# Shaping a minibinder against a Salinivibrio HIT domain

The target is a HIT domain-containing protein from Salinivibrio, and the sequence here may be a single domain of it.

Target sequence: MSFVLHSRLAADSAYVGDFSLCQLRLAHADIGPWLLLIPRKQDIEEIHHLDDTEQHSLWQESAIVARCLERLFSPDKLNIAAIGNLVPQLHLHHVARFKTDPVWPNPIWGHLQVEHRPLEQAQPLIRQLRETLAASGLVVNG

The binder has 64 residues and begins as: MSRVDRLYEEFKELVRRKLARAAAINKEAYDAMKPMLRRFLRRYFRARGVSEADAEELLRRLFS

Co-folded model of the target and the binder:
């Protein structure tokens, strides 16, 4: 059975590209940036549902994303979490946090009033991510 | 010292450093960072009850 992205994840984010295991997406929310890694496997809801090789791949791809955010945005912190009570499909959040962001020092979950990034700001950001991550194995499909 | 002056002093160095680091990468990074920080700070000030007039004055000073 092929991988199907949960409709809420599709609605709340834009496609960036694919690593070996995960699809990378950019949340529409004007915070961060806020990136999502979603293993392209059916019926994966928790990290431990992945086998050992897949968990290793997830960790490596997460570290690649984290280094990318650090290099491009110099955030004050990264927040990385697998919070998904409403959307059970496993998606690993990577949020660049700034002391100047609207909800610092709180986590965004439970505190952020979501406003979408201006549309004209999304495309340049996605292009920048794709250019930076290409050397780390990100491929754009479609 | 007014609240506006206090907030300006609190954030001026943070904004300066983030913009300088973005500029050191390239123009595109600077052009992306500057409006992002401005939008983040506007919402930060609003959330803390800073009037719209004071927030716009702060942003003008911080990003001048």
């Amino acid at each position: 059975m092929s991988f199907v992205l949960h409709s809420r994840l599709a609605a709340d984010s834009a496609y960036v590209g694919d690593f070996s295991l995960c699809q990378l997406r950019l949340a529409h929310a004007d915070i961060g940036p806020w990136l999502l890694l979603i293993p392209r496997k059916q019926d994966i809801e928790e990290i431990h549902h992945l086998d050992d090789t897949e968990q290793h791949s997830l960790w490596q791809e997460s570290a690649i994303v984290a280094r990318c955010l650090e290099r491009l945005f110099s955030p004050d912190k990264l927040n990385i979490a697998a919070i998904g009570n409403l959307v059970p499909q496993l998606h690993l959040h990577h949020v660049a946090r700034f002391k100047t962001d609207p909800v610092w020092p709180n986590p965004i979950w439970g505190h952020l009033q979501v406003e979408h990034r201006p549309l004209e700001q999304a495309q340049p950001l996605i292009r920048q991510l794709r250019e930076t991550l290409a050397a780390s194995g990100l491929v754009v499909n479609g | 010292m007014s609240r506006v002056d206090r907030l300006y002093e609190e954030f001026k160095e943070l904004v300066r450093r983030k913009l300088a680091r973005a500029a050191a990468i390239n123009k595109e990074a600077y052009d992306a960072m500057k409006p992002m920080l401005r939008r983040f700070l506007r919402r930060y000030f609003r959330a803390r009850g800073v009037s719209e007039a004071d927030a716009e004055e702060l942003l003008r000073r911080l990003f001048s």

The site is mostly loops, including the target's F98 to W104 stretch, bordered by helical segments. The binder approaches it with helices 1 and 2. All structures and outcomes here come from prediction, not measurement, and real binding may differ. Each variant is built on the best design so far, called the reference, and every change is in the binder.

## 1. F11I/A29K/R46Q

In the starting design, F11 rests on the target's T100, A29 grazes its Q128, and R46 forms a salt bridge with its E115. Predicted binding is weaker, and the variant has no reliable placement. Losing the aromatic ring or the charge pair could matter, but the changes cannot be separated.

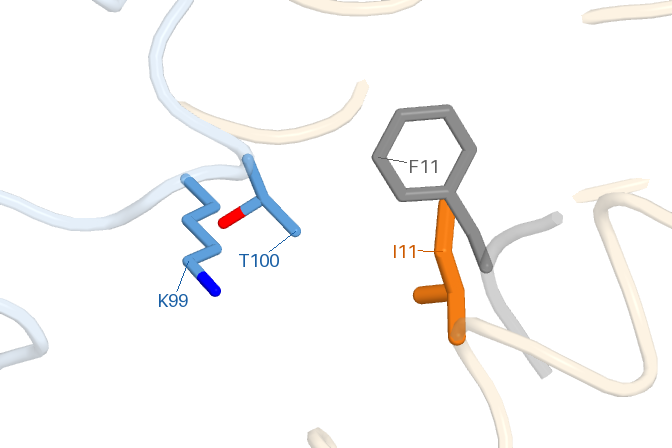
F11I beside target K99 and T100, with the old side chain gray, the new one orange and target residues blue. Here and below, any dashes link polar atoms that lie close in one sampled model; the discussion ignores those that don't recur across predictions.

## 2. L14F/K18R/R39D

L14 lies at the edge of target K99. K18 pairs with target D76, hydrogen-bonds to the S74 backbone and leans on F98, while R39 pairs with target D30 and touches P118. The model predicts weaker binding and no dependable arrangement. K18R keeps its charge, so the reversal at 39 is the more obvious suspect.

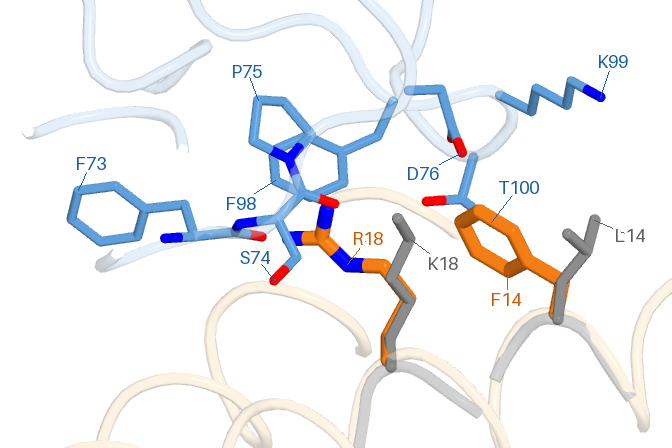
K18R and L14F, overlaid on the reference pose, near target S74, D76, F98 and K99.

## 3. L14Y/A29Q/R48F

L14 and A29 only skim the target, whereas R48 hydrogen-bonds to the backbone of its P102 and W104. Predicted binding weakens, leaving the docking uncertain. Phenylalanine cannot donate those hydrogen bonds, which plausibly contributes.

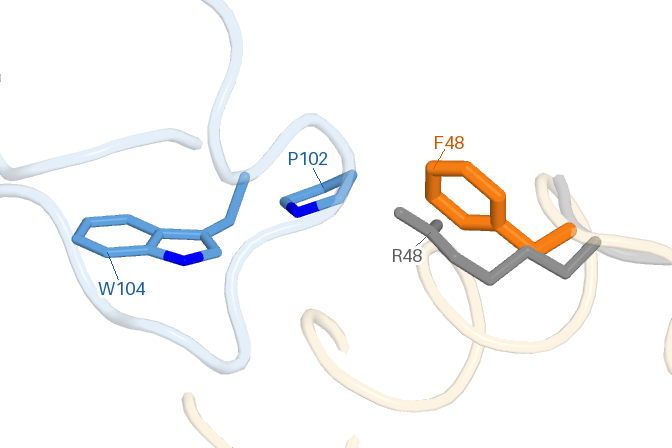
R48F, overlaid on the reference pose, beside target P102 and W104.

## 4. R39D

This change alone replaces the arginine that meets target D30 and P118. Binding is predicted to be weaker, with no trustworthy pose. An aspartate facing D30 probably turns attraction into repulsion, which could also account for variant 2.

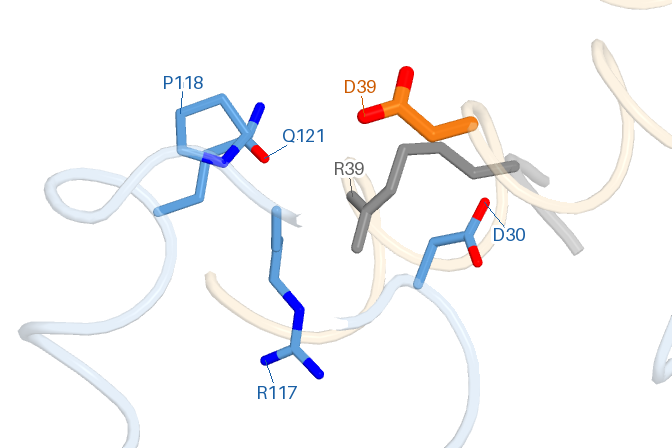
R39D among target D30, R117, P118 and Q121.

## 5. L41V/Y44E/R48A

L41 sits against target T100, Y44 brushes the K99 to P102 loop, and R48 holds the backbone at P102 and W104. The result is weaker predicted binding and an unresolved placement. The changes shorten side chains along that loop and bring an acid near target D101, and any of them could be responsible.

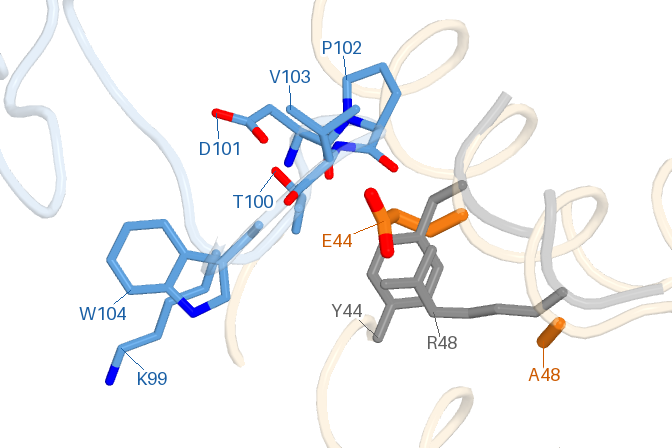
Y44E and R48A, overlaid on the reference pose, along target K99 to W104.

## 6. F40W

F40 nestles among target D30, I31, F98, D101 and P102. With tryptophan there, predicted binding is weaker and the binder is no longer convincingly docked. The larger ring system is probably too bulky for the space between these loops.

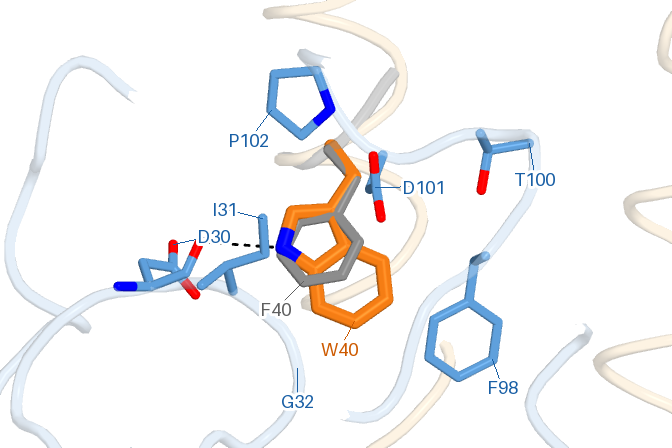
F40W surrounded by target D30, I31, F98, D101 and P102.

## 7. L14I/A29Q/R46K

L14 and A29 lightly touch target K99 and Q128, respectively, and R46 pairs with target E115. The prediction is for weaker binding, without a settled pose. Lysine keeps the charge and the other positions contribute little, so the contacts offer no clear explanation.

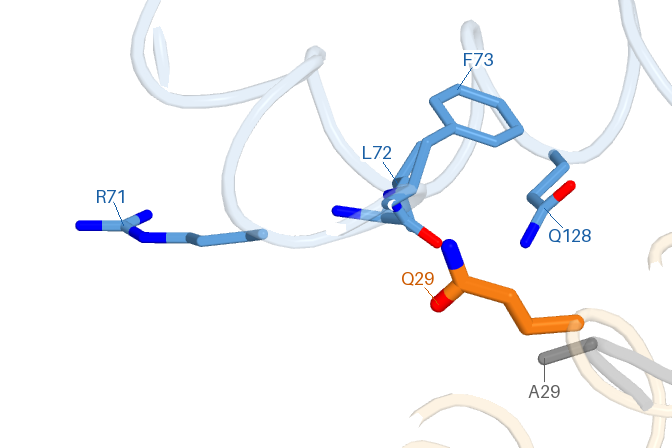
A29Q, overlaid on the reference pose, near target L72, F73 and Q128.

## 8. K18Y/R39I/R43E

K18 pairs with target D76, and R39 and R43 both pair with target D30. R43 also bonds to the D30 backbone and lies against P102. Predicted binding comes out weaker, with no credible docking. Removing these positive charges and adding an acid near D30 likely suits the acidic surface poorly.

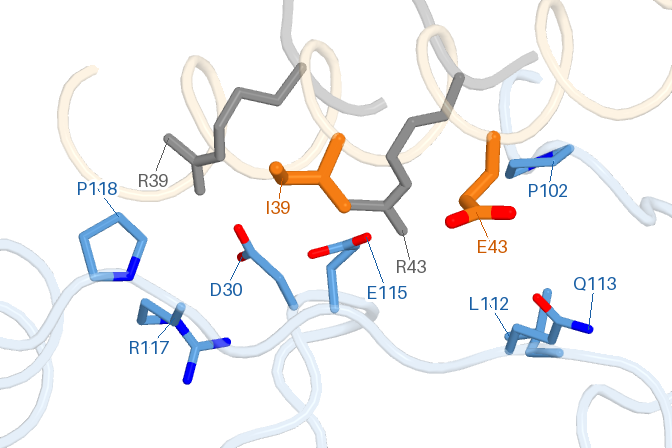
R43E and R39I near target D30, P102, E115 and P118.

## 9. A47I

A47, on helix 2, only just reaches target P102. Predicted binding is stronger, and this variant becomes the reference. Isoleucine now packs against the proline ring, probably burying nonpolar surface that alanine is too short to cover.

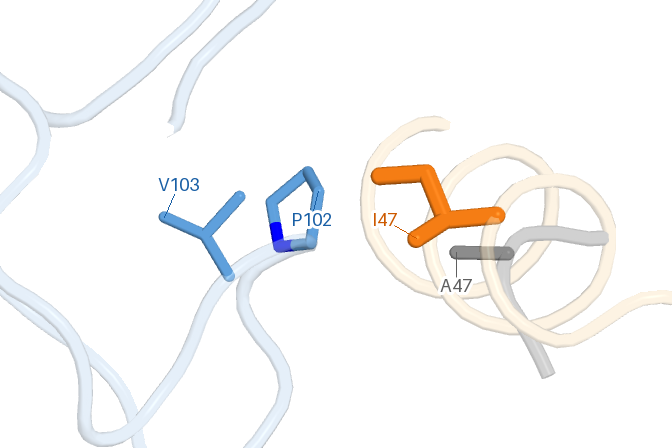
A47I next to target P102 and V103.

## 10. R21K/F40Q/R43G

R21 hydrogen-bonds to target S74, F40 lies between the target's D30 and F98 loops, and R43 contacts its D30, P102 and E115. This combination gives weaker predicted binding, so the reference stands.

The binder still docks. Q40 hydrogen-bonds to target T100 and packs against F98 and D101, but K21 and G43 hardly reach the target, and R46 loses its salt bridge to E115. The lost arginine contacts may outweigh anything the glutamine adds.

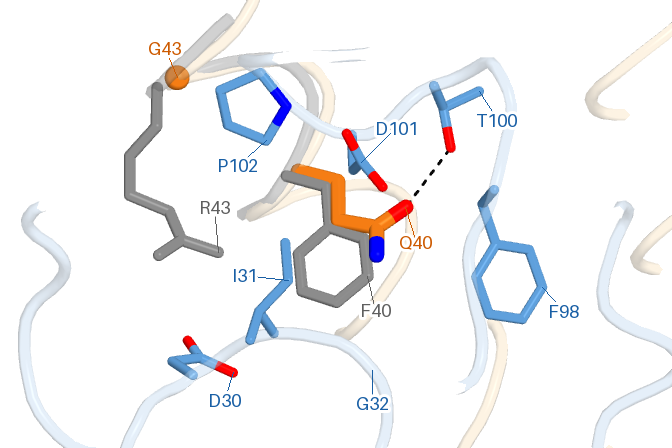
F40Q and R43G near target D30, F98, T100, D101 and P102.

## 11. M33T/Y44L/R46Y

In the reference, M33 lies on target F73 and F98, Y44 covers its P102, and R46 pairs with its E115. Predicted binding is much weaker, and no reliable pose emerges. Reduced nonpolar coverage and the missing salt bridge are both plausible causes.

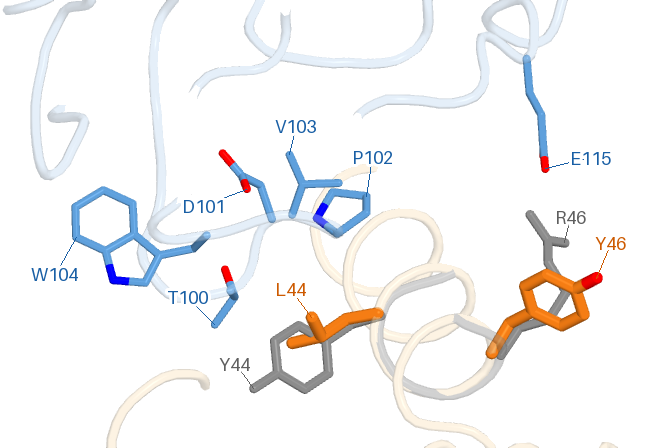
Y44L and R46Y, overlaid on the reference pose, near target P102 and E115.

## 12. R43T/R46E

These neighbouring arginines on helix 2 form salt bridges with target D30 and E115, respectively. The model expects far weaker binding and cannot place the binder with confidence. Neither replacement can pair with an acid, and E46 may repel target E115.

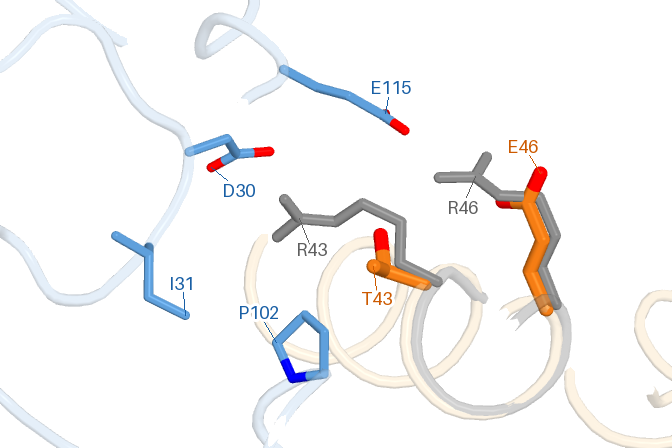
R43T and R46E, overlaid on the reference pose, near target D30, P102 and E115.

## 13. M33V/F40Q/R43A

M33 covers target F73 and F98, while F40 and R43 both meet its D30 and P102. Predicted binding is far weaker, and the placement becomes doubtful. Variant 10 still docks with Q40 and without R43, which casts suspicion on the short, branched valine at 33, though it is never tested alone.

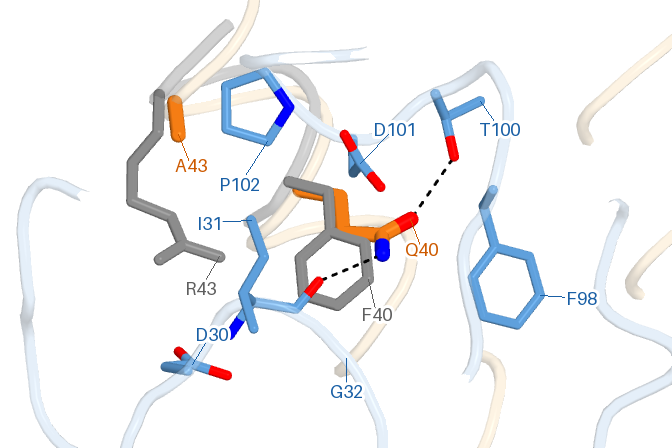
F40Q and R43A near target D30, I31, F98 and P102.

## 14. E13D/A29M/F40Q

Neither E13 nor A29 has a steady target contact in the reference, and F40 still sits between the target's D30 and F98 loops. Predicted binding is much stronger, making this the new reference.

M29 reaches target L72, F73 and Q128. Q40 hydrogen-bonds to target T100 and packs against F98 and D101, while D13 stays clear of the interface. Elsewhere, binder I25 meets target L72, N26 bonds to Q128, and E28 pairs with R127. In exchange, R21 stops packing against target S74, and R43 releases the D30 backbone.

Methionine's long, flexible side chain may draw this end of the binder onto the target's helices, although no change is isolated. Q40 is evidently tolerated here, where R43 is kept, unlike in variants 10 and 13.

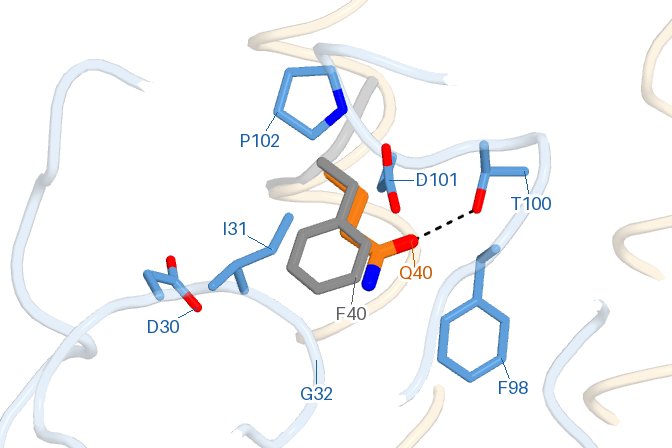
F40Q among target D30, F98, T100, D101 and P102.

## 15. F11D/M29A/R43E

F11 rests on target T100, and M29 spans its L72, F73 and Q128. R43 now pairs with target E115, bonds to the Q113 backbone and touches P102. Much weaker binding is predicted, with no secure pose. Stripping nonpolar contacts and facing E115 with another acid could each be costly.

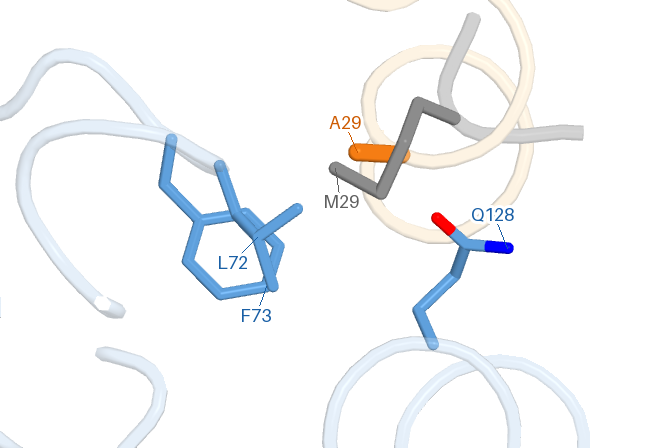
M29A beside target L72, F73 and Q128.

## 16. N26D/P35D

N26, in the loop between helices 1 and 2, hydrogen-bonds to target Q128, and P35 grazes target Q121. The variant has stronger predicted binding and replaces the reference.

D26 keeps the hydrogen bond, and D35 packs against Q121. Binder E28 trades packing on target Q128 for P124, L37 meets target T100, and R39 packs against target D30. Removing a proline may regularize helix 2, or added negative charge may suit the target's nearby arginines, but the shares are unknown.

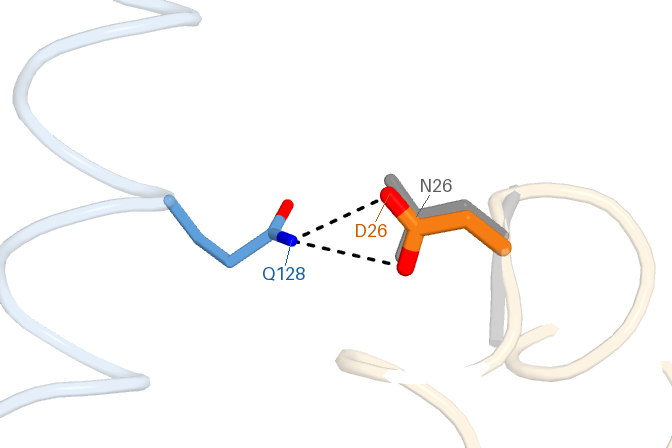
N26D beside target Q128.

## The resulting design

Variant 16 is the best overall, carrying E13D/N26D/A29M/P35D/F40Q/A47I. Its interface is confidently modelled, and predicted binding is much stronger than at the start.

Final sequence: MSRVDRLYEEFKDLVRRKLARAAAIDKEMYDAMKDMLRRQLRRYFRIRGVSEADAEELLRRLFS

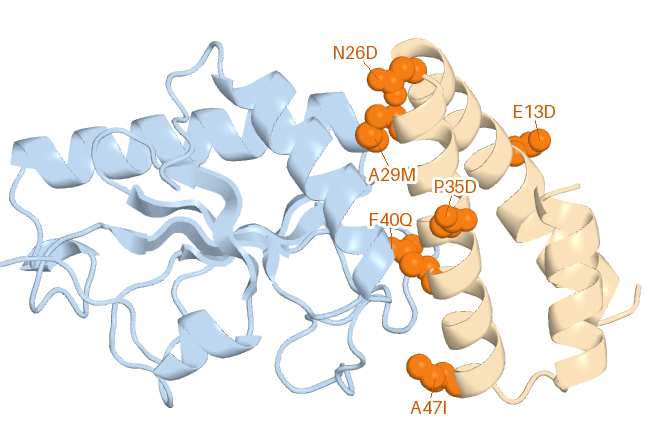
The final complex, with the target pale blue, the binder pale orange and side chains that differ from the start as orange spheres.

## What this target wants

The predictions favor nonpolar coverage of the target's L72, F73 and F98, supplied by binder I25, M29, M33 and M36. Binder F11, L37 and L41 lie on target T100, and Y44 and I47 cover target P102. Isoleucine at 47 is the only gain traced to a single change.

They also favor positive side chains opposite the target's acids: K18 for D76, R39 for D30, and R43 and R46 for E115. Binder R48 supplies hydrogen bonds to the target backbone at P102 and W104. The preferred design adds polar partners, with R21 at target S74, Q40 at T100, and the acids D26 and E28 at Q128 and R127.

The clearest things to avoid are aspartate at 39 and tryptophan at 40, each of which weakens predicted binding alone. Replacing R43, R46 or R48, or shortening M33, also fares poorly every time, though that evidence comes only from combined changes.